# Fitting a nanobody to a Cytophagales toxin

The site on this Cytophagales toxin mixes acidic side chains with aromatic and aliphatic ones across a largely helical surface. A binder faces the problem of covering nonpolar groups while accommodating the charges beside them.

Target sequence: MTKYEMTKRAARDIEDIWDYTVSEWSLNQAEKYTDGLFWCFDSIADGGIEGKPVDHVRPGYKKASYGKHLIFFRVAVSGVIEIIRVLHSSMDIKSRLRDEH

Starting nanobody: EVQLVESGGGVVQPGGSLRLSCAASGFDLSYGMNYWYRQAAGIERELIAYIWISGTTYYVDSVKGRFTISRDNSENTMYLQMNSLRAEDTGLYYCARQNLKIRKSPDTVDSRKHWGQGTLVTVSS

Predicted complex (target, then binder):
């Protein structure tokens, strides 16, 4: 059983990625890319992807890559993985992560 | 025991209307992405419409203006209203759902896409 959850902002990030991919590529590609993101979330949660610390940006946060995006997450006190943001790799990550509570 | 059950399919003449239902059990439709797909004989299943948790909807061009997706959270049911039906709309219609696993959601279903059994729509004169 997968033990992760995402913030509302991460869910919106995924919606934005979907909409962008549909407009620039195709509905089929949006489906495939989004399915890949969810597989990555499951892999992070089951320990298949460990992630790299980004403590210099936000203490306790880790990142993993999928395609053109970085998945930012942390391990909650309960042990559940929290997906915080899914940001395009070219974005100002420090600025974008500072707005999350 | 996650379940999606479509209903409302049938035989209708060109220009007619049908309303498809997708009743959900074992999870809450309001905490995920909800989809309608269709599959004509010999063709891959295609996504035709969706509704996000935000309420944002999308329709492929071939159904835009004719089909309307909606969701009744109190009945945990999604609908597809199909108007001005054409012969090319004939096919097996599926609903599907994907849990986003948003923090504090009561829904514990995994993030994989779940499918209904399909309901057949035949548009012929």
């Amino acid at each position: 059983m997968t033990k992760y959850e995402m913030t509302k902002r991460a869910a919106r990030d995924i919606e934005d990625i979907w909409d962008y991919t549909v407009s620039e590529w195709s509905l089929n590609q949006a489906e495939k890319y989004t399915d890949g993101l969810f597989w990555c979330f499951d892999s992070i949660a089951d320990g298949g992807i460990e992630g790299k610390p980004v403590d210099h940006v936000r203490p306790g946060y880790k990142k993993a890559s999928y395609g053109k995006h970085l998945i930012f997450f942390r391990v909650a006190v309960s042990g559940v993985i929290e997906i915080i943001r899914v940001l395009h790799s070219s974005m100002d990550i420090k600025s974008r992560l500072r707005d999350e509570h | 025991e996650v379940q999606l059950v479509e209903s409302g399919g049938g035989v209708v003449q060109p220009g007619g209307s049908l309303r498809l239902s997708c009743a959900a059990s074992g999870f809450d439709l309001s905490y995920g992405m909800n989809y309608w797909y269709r599959q004509a004989a010999g063709i891959e299943r295609e996504l035709i419409a969706y509704i996000w948790i935000s309420g944002t909807t999308y329709y492929v061009d071939s159904v835009k203006g004719r089909f309307t997706i909606s969701r009744d959270n109190s009945e945990n049911t999604m609908y597809l209203q199909m108007n001005s039906l054409r012969a090319e709309d004939t096919g097996l219609y599926y609903c599907a759902r994907q849990n986003l696993k948003i923090r504090k959601s009561p829904d514990t279903v995994d993030s994989r896409k779940h499918w209904g059994q399909g309901t057949l729509v035949t548009v012929s004169s």

All structures and binding outcomes here are computed predictions, not measurements. Numbering is sequential along each chain rather than by antibody convention, and residues belong to the binder unless assigned to the target.

## CDR1, CDR2 and the helical face

Trial 1. Would p.Asn34Ala with p.Arg112Tyr make a stronger or a weaker candidate for binding?

Prediction: Weaker, it seems. Neither original residue touches the target consistently, and the variant cannot be placed with confidence, so contacts do not explain the loss. The starting design stays.

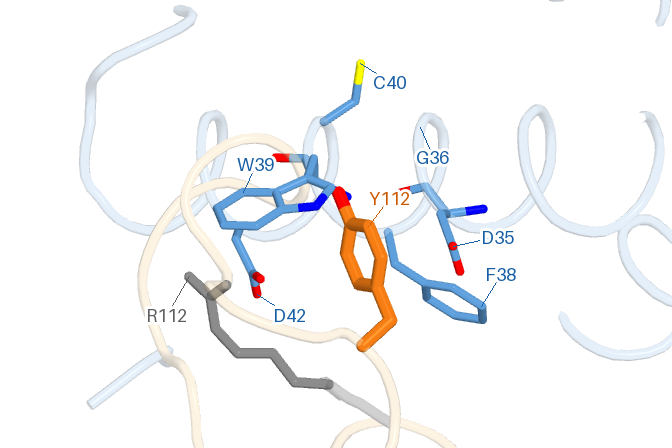
Mutation p.Arg112Tyr, overlaid on the earlier pose near target Phe38 and Asp42, with the old side chain gray, the new orange and target residues blue. Each close-up shows one of several predicted models, with close polar atoms joined by dashes; a bond that most other predictions lack is treated as absent in the text.

Trial 2. Is p.Trp52Ser with p.Thr56Arg deleterious to binding?

Prediction: No; it is highly advantageous, and both mutations carry forward. Trp52 lies against target Ile14, Glu15 and Trp18, whereas Ser52 hydrogen-bonds to that glutamate. Thr56 only grazes the target, but Arg56 forms a salt bridge with its Asp19. Both probably suit this acidic patch, though their contributions cannot be separated.

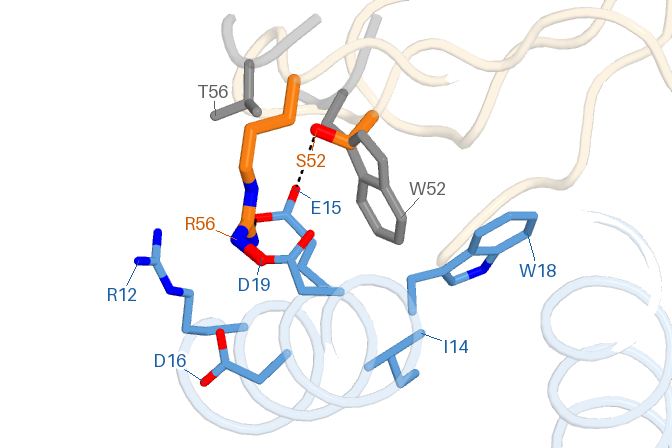
Mutations p.Trp52Ser and p.Thr56Arg beside target Glu15, Trp18 and Asp19.

Trial 3. Briefly, what do p.Tyr35Asp and p.Tyr50Ile do to binding?

Prediction: They impair it greatly and are dropped. Tyr35 rests against target Trp18; Asp35 loses that contact and puts negative charge near target Glu31. Ile50 retains the tyrosine's contact with target Trp18, making repulsion and lost packing at position 35 the likelier causes.

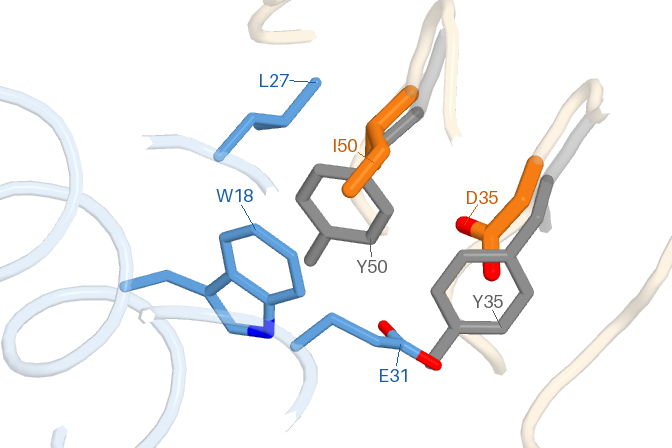
Mutations p.Tyr35Asp and p.Tyr50Ile with target Trp18, Leu27 and Glu31.

Trial 4. Keep or toss p.Asp28Arg, binding-wise?

Prediction: Either; binding is essentially unaffected. Neither side chain makes lasting target contact from this CDR1 position, which may explain why reversing the charge matters little. Asp28 stays.

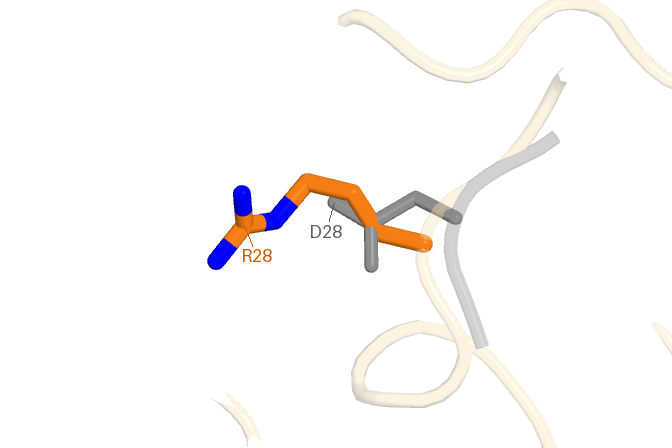
Mutation p.Asp28Arg, with no target residue near enough to draw.

Trial 5. Is p.Tyr58Trp with p.Lys101Arg affinity-enhancing, affinity-reducing or affinity-neutral?

Prediction: Affinity-reducing, so neither is kept. Trp58 still touches target Val22 but lacks the tyrosine's hydrogen bond to target Asp19. In CDR3, Arg101 preserves the lysine's contacts and adds a hydrogen bond to target Thr2. The larger ring may fit poorly, but its effect is not isolated.

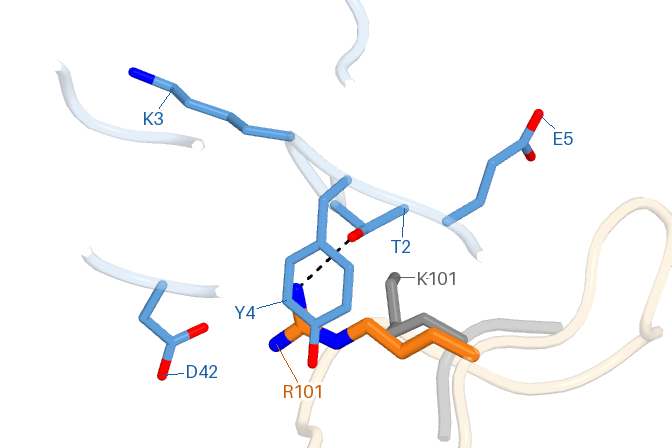
Mutation p.Lys101Arg near target Thr2 and Tyr4.

Trial 6. Would p.Ile53Tyr make a stronger or a weaker candidate?

Prediction: Stronger, it seems, and it joins the best design so far. Ile53 merely brushes target Ala11 and Glu15. Tyr53 settles against that alanine, and its backbone hydrogen-bonds to the glutamate. CDR2 may sit more snugly in this setting, although a backbone bond does not itself require tyrosine.

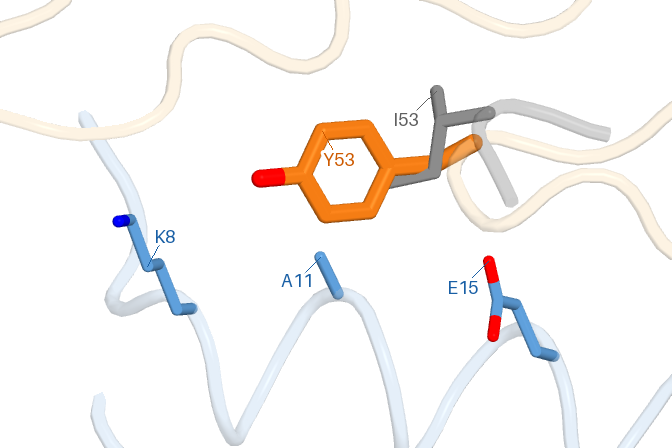
Mutation p.Ile53Tyr beside target Lys8, Ala11 and Glu15.

Trial 7. Is p.Tyr50Ile with p.Tyr53Asn deleterious to binding?

Prediction: No, it is about neutral, and both tyrosines stay. Ile50 maintains contact with target Trp18, while Asn53 loses the contact with target Ala11 and the backbone bond. The contacts do not explain why these losses cost so little. Tolerance of Ile50 further implicates Asp35 in trial 3.

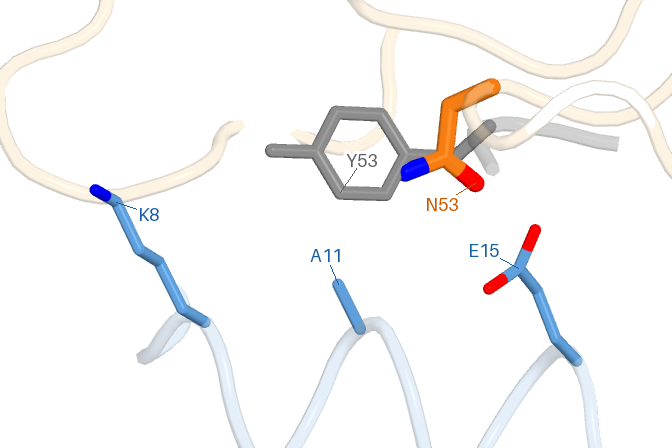
Mutation p.Tyr53Asn near target Ala11 and Glu15.

## CDR2 and CDR3, from helix to strand

Trial 8. Briefly, what do p.Ser52Asp and p.Arg103Lys do to binding?

Prediction: They impair it greatly and are discarded. Asp52 replaces serine's hydrogen bond with a negative charge near target Glu15 and Asp19. Lys103 keeps arginine's salt bridge to target Glu82 but loses a hydrogen bond to the backbone of target His101. Repulsion at position 52 seems the likelier cause.

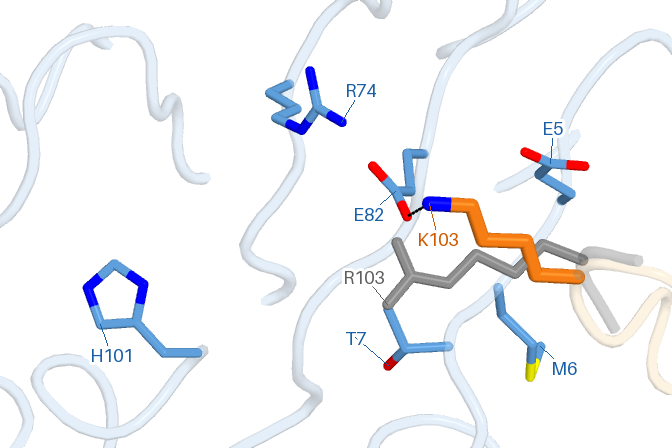
Mutation p.Arg103Lys among target Glu5, Glu82 and His101.

Trial 9. Keep or toss p.Tyr58Ser with p.Lys104Gly?

Prediction: Keep both; binding improves. Ser58 trades the tyrosine's hydrogen bond to target Asp19 for one to target Trp18, still touching target Val22. Position 104 has no persistent contact before or after. A small polar residue may suit position 58, though glycine could also help CDR3 bend.

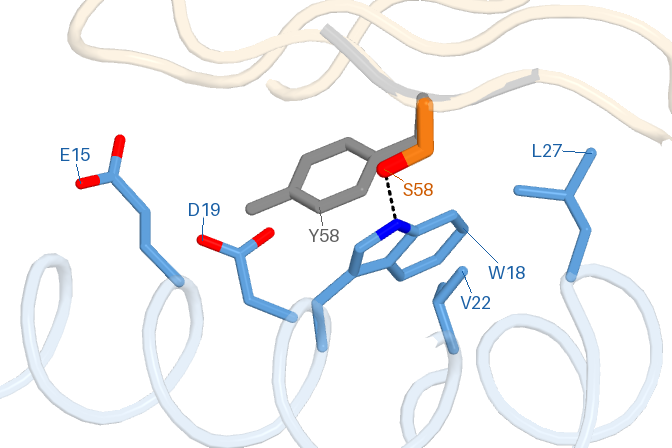
Mutation p.Tyr58Ser beside target Trp18, Asp19 and Val22.

Trial 10. Is p.Arg103Asn with p.Arg112Tyr affinity-enhancing, affinity-reducing or affinity-neutral?

Prediction: Roughly affinity-neutral; the arginines stay. Asn103 replaces the salt bridge to target Glu82 with a hydrogen bond and preserves backbone pairing with target Met6. Tyr112 gives up a salt bridge to target Asp42. Neither bridge appears essential, and Ala34 becomes the likelier culprit in trial 1, although the backgrounds differ.

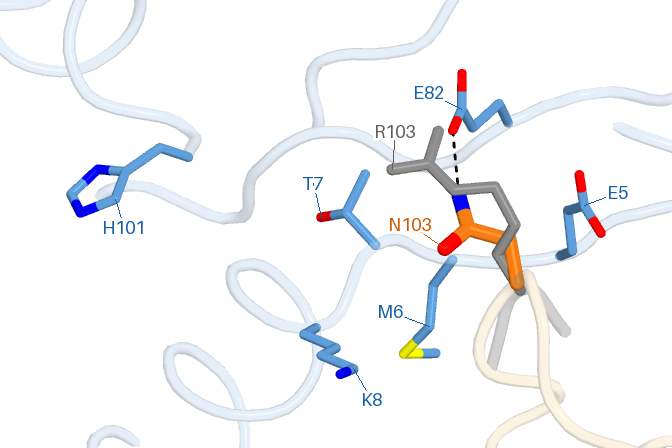
Mutation p.Arg103Asn with target Glu5, Met6 and Glu82.

Trial 11. Would p.Ser58Phe with p.Ser111Lys make a stronger or a weaker candidate?

Prediction: Weaker, it seems, so both serines remain. Phe58 lies against target Trp18, Asp19 and Val22 but cannot make serine's hydrogen bond. Lys111 loses glancing contacts with target Tyr4 and Asp42. Together with trial 5, this suggests that bulk at position 58 is unhelpful, though neither trial isolates it.

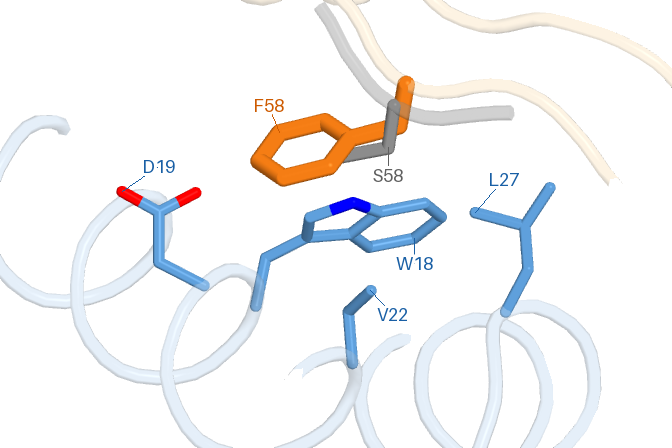
Mutation p.Ser58Phe near target Trp18, Asp19 and Val22.

Trial 12. Is p.Gln98Arg deleterious to binding?

Prediction: No, it is about neutral, and Gln98 stays. Both side chains touch target Phe38, and arginine adds a salt bridge to target Asp35. The cost of stripping water from the charges may cancel their attraction.

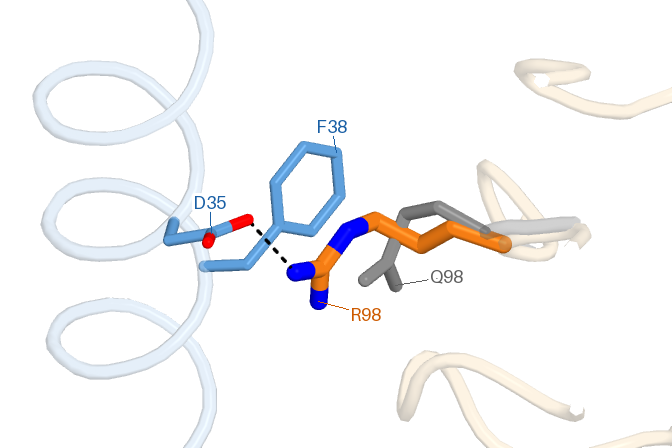
Mutation p.Gln98Arg beside target Asp35 and Phe38.

Trial 13. Briefly, what do p.Tyr53Ile and p.Ser105Asp do to binding?

Prediction: They have no clear effect, and neither is adopted. Ile53 still touches target Glu15 but loses its backbone bond there and the contact with target Ala11. Neither residue at 105 engages the target steadily. Tyrosine's earlier advantage may depend on the surrounding sequence.

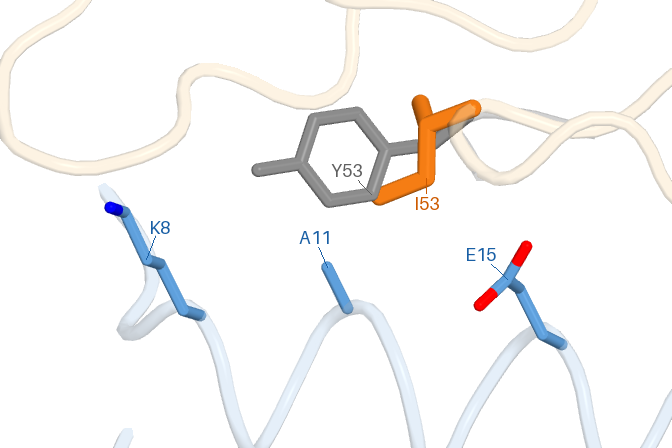
Mutation p.Tyr53Ile with target Ala11 and Glu15.

## CDR3 along the strand edge and neighboring helix

Trial 14. Keep or toss p.Lys101Val?

Prediction: Either; binding is about unchanged, and Lys101 stays. Valine preserves contact with target Tyr4 and the backbone hydrogen bond to target Met6, and also touches target Glu5. The main chain probably matters more here than charge.

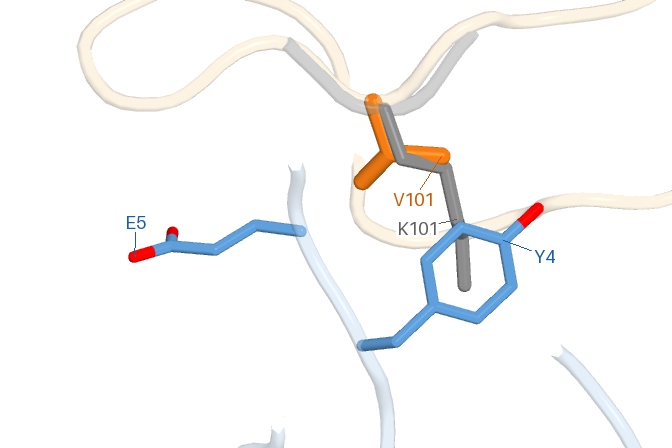
Mutation p.Lys101Val beside target Tyr4 and Glu5.

Trial 15. Is p.Arg112Glu with p.Lys113Pro affinity-enhancing, affinity-reducing or affinity-neutral?

Prediction: Roughly affinity-neutral, and the pair is set aside. Arg112 forms a salt bridge with target Asp42, as Lys113 does with target Glu31 and Asp35. Neither replacement holds a target contact, so these bridges may contribute little overall.

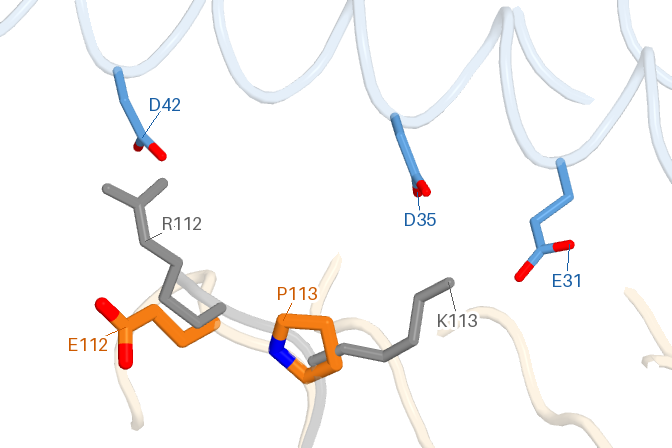
Mutations p.Arg112Glu and p.Lys113Pro near target Glu31, Asp35 and Asp42.

Trial 16. Would p.Gln98Arg with p.Lys101Gly make a stronger or a weaker candidate?

Prediction: Neither; it seems equivalent and is not adopted. Arg98 again adds a bridge to target Asp35. Gly101 loses contact with target Tyr4 but keeps the backbone bond to target Met6, supporting a mainly backbone role for this position.

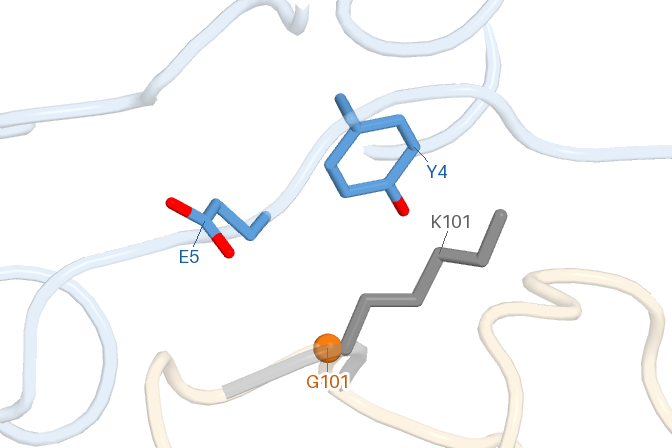
Mutation p.Lys101Gly beside target Tyr4 and Glu5.

## The whole interface

The best design overall comes from trial 9 and is predicted to bind far better than the start. It carries p.Trp52Ser, p.Ile53Tyr, p.Thr56Arg, p.Tyr58Ser and p.Lys104Gly.

Final sequence: EVQLVESGGGVVQPGGSLRLSCAASGFDLSYGMNYWYRQAAGIERELIAYISYSGRTSYVDSVKGRFTISRDNSENTMYLQMNSLRAEDTGLYYCARQNLKIRGSPDTVDSRKHWGQGTLVTVSS

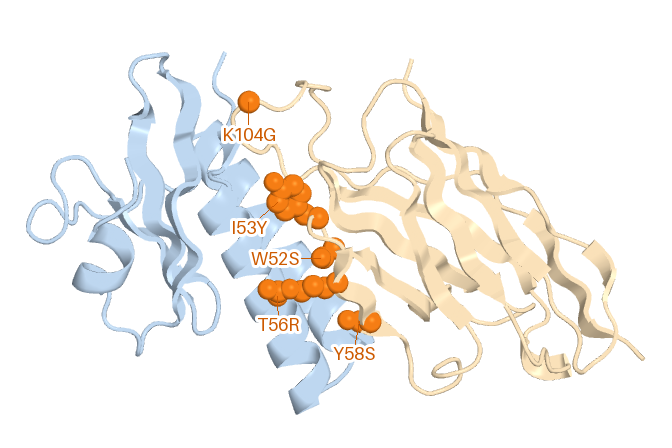
The final complex, with the target pale blue, the binder pale orange and side chains that differ from the start as orange spheres.

The predictions favor a CDR2 that meets target Glu15, Asp16 and Asp19 with hydrogen-bond donors and positive charge, as Ser52 and Arg56 do together. Tyr53 helps in one setting but appears replaceable. Around target Trp18, they favor aromatic Tyr35, a tyrosine or isoleucine at 50, and probably a small polar residue at 58.

In CDR3, the modelled backbone bonds from positions 101 and 103 to target Met6 persist with every side chain tried, while adding or removing salt bridges changes little. The predictions argue against tryptophan or phenylalanine at 58 and, most strongly, against aspartate at 35 or 52 beside the target's own acids, although each warning rests on paired mutations.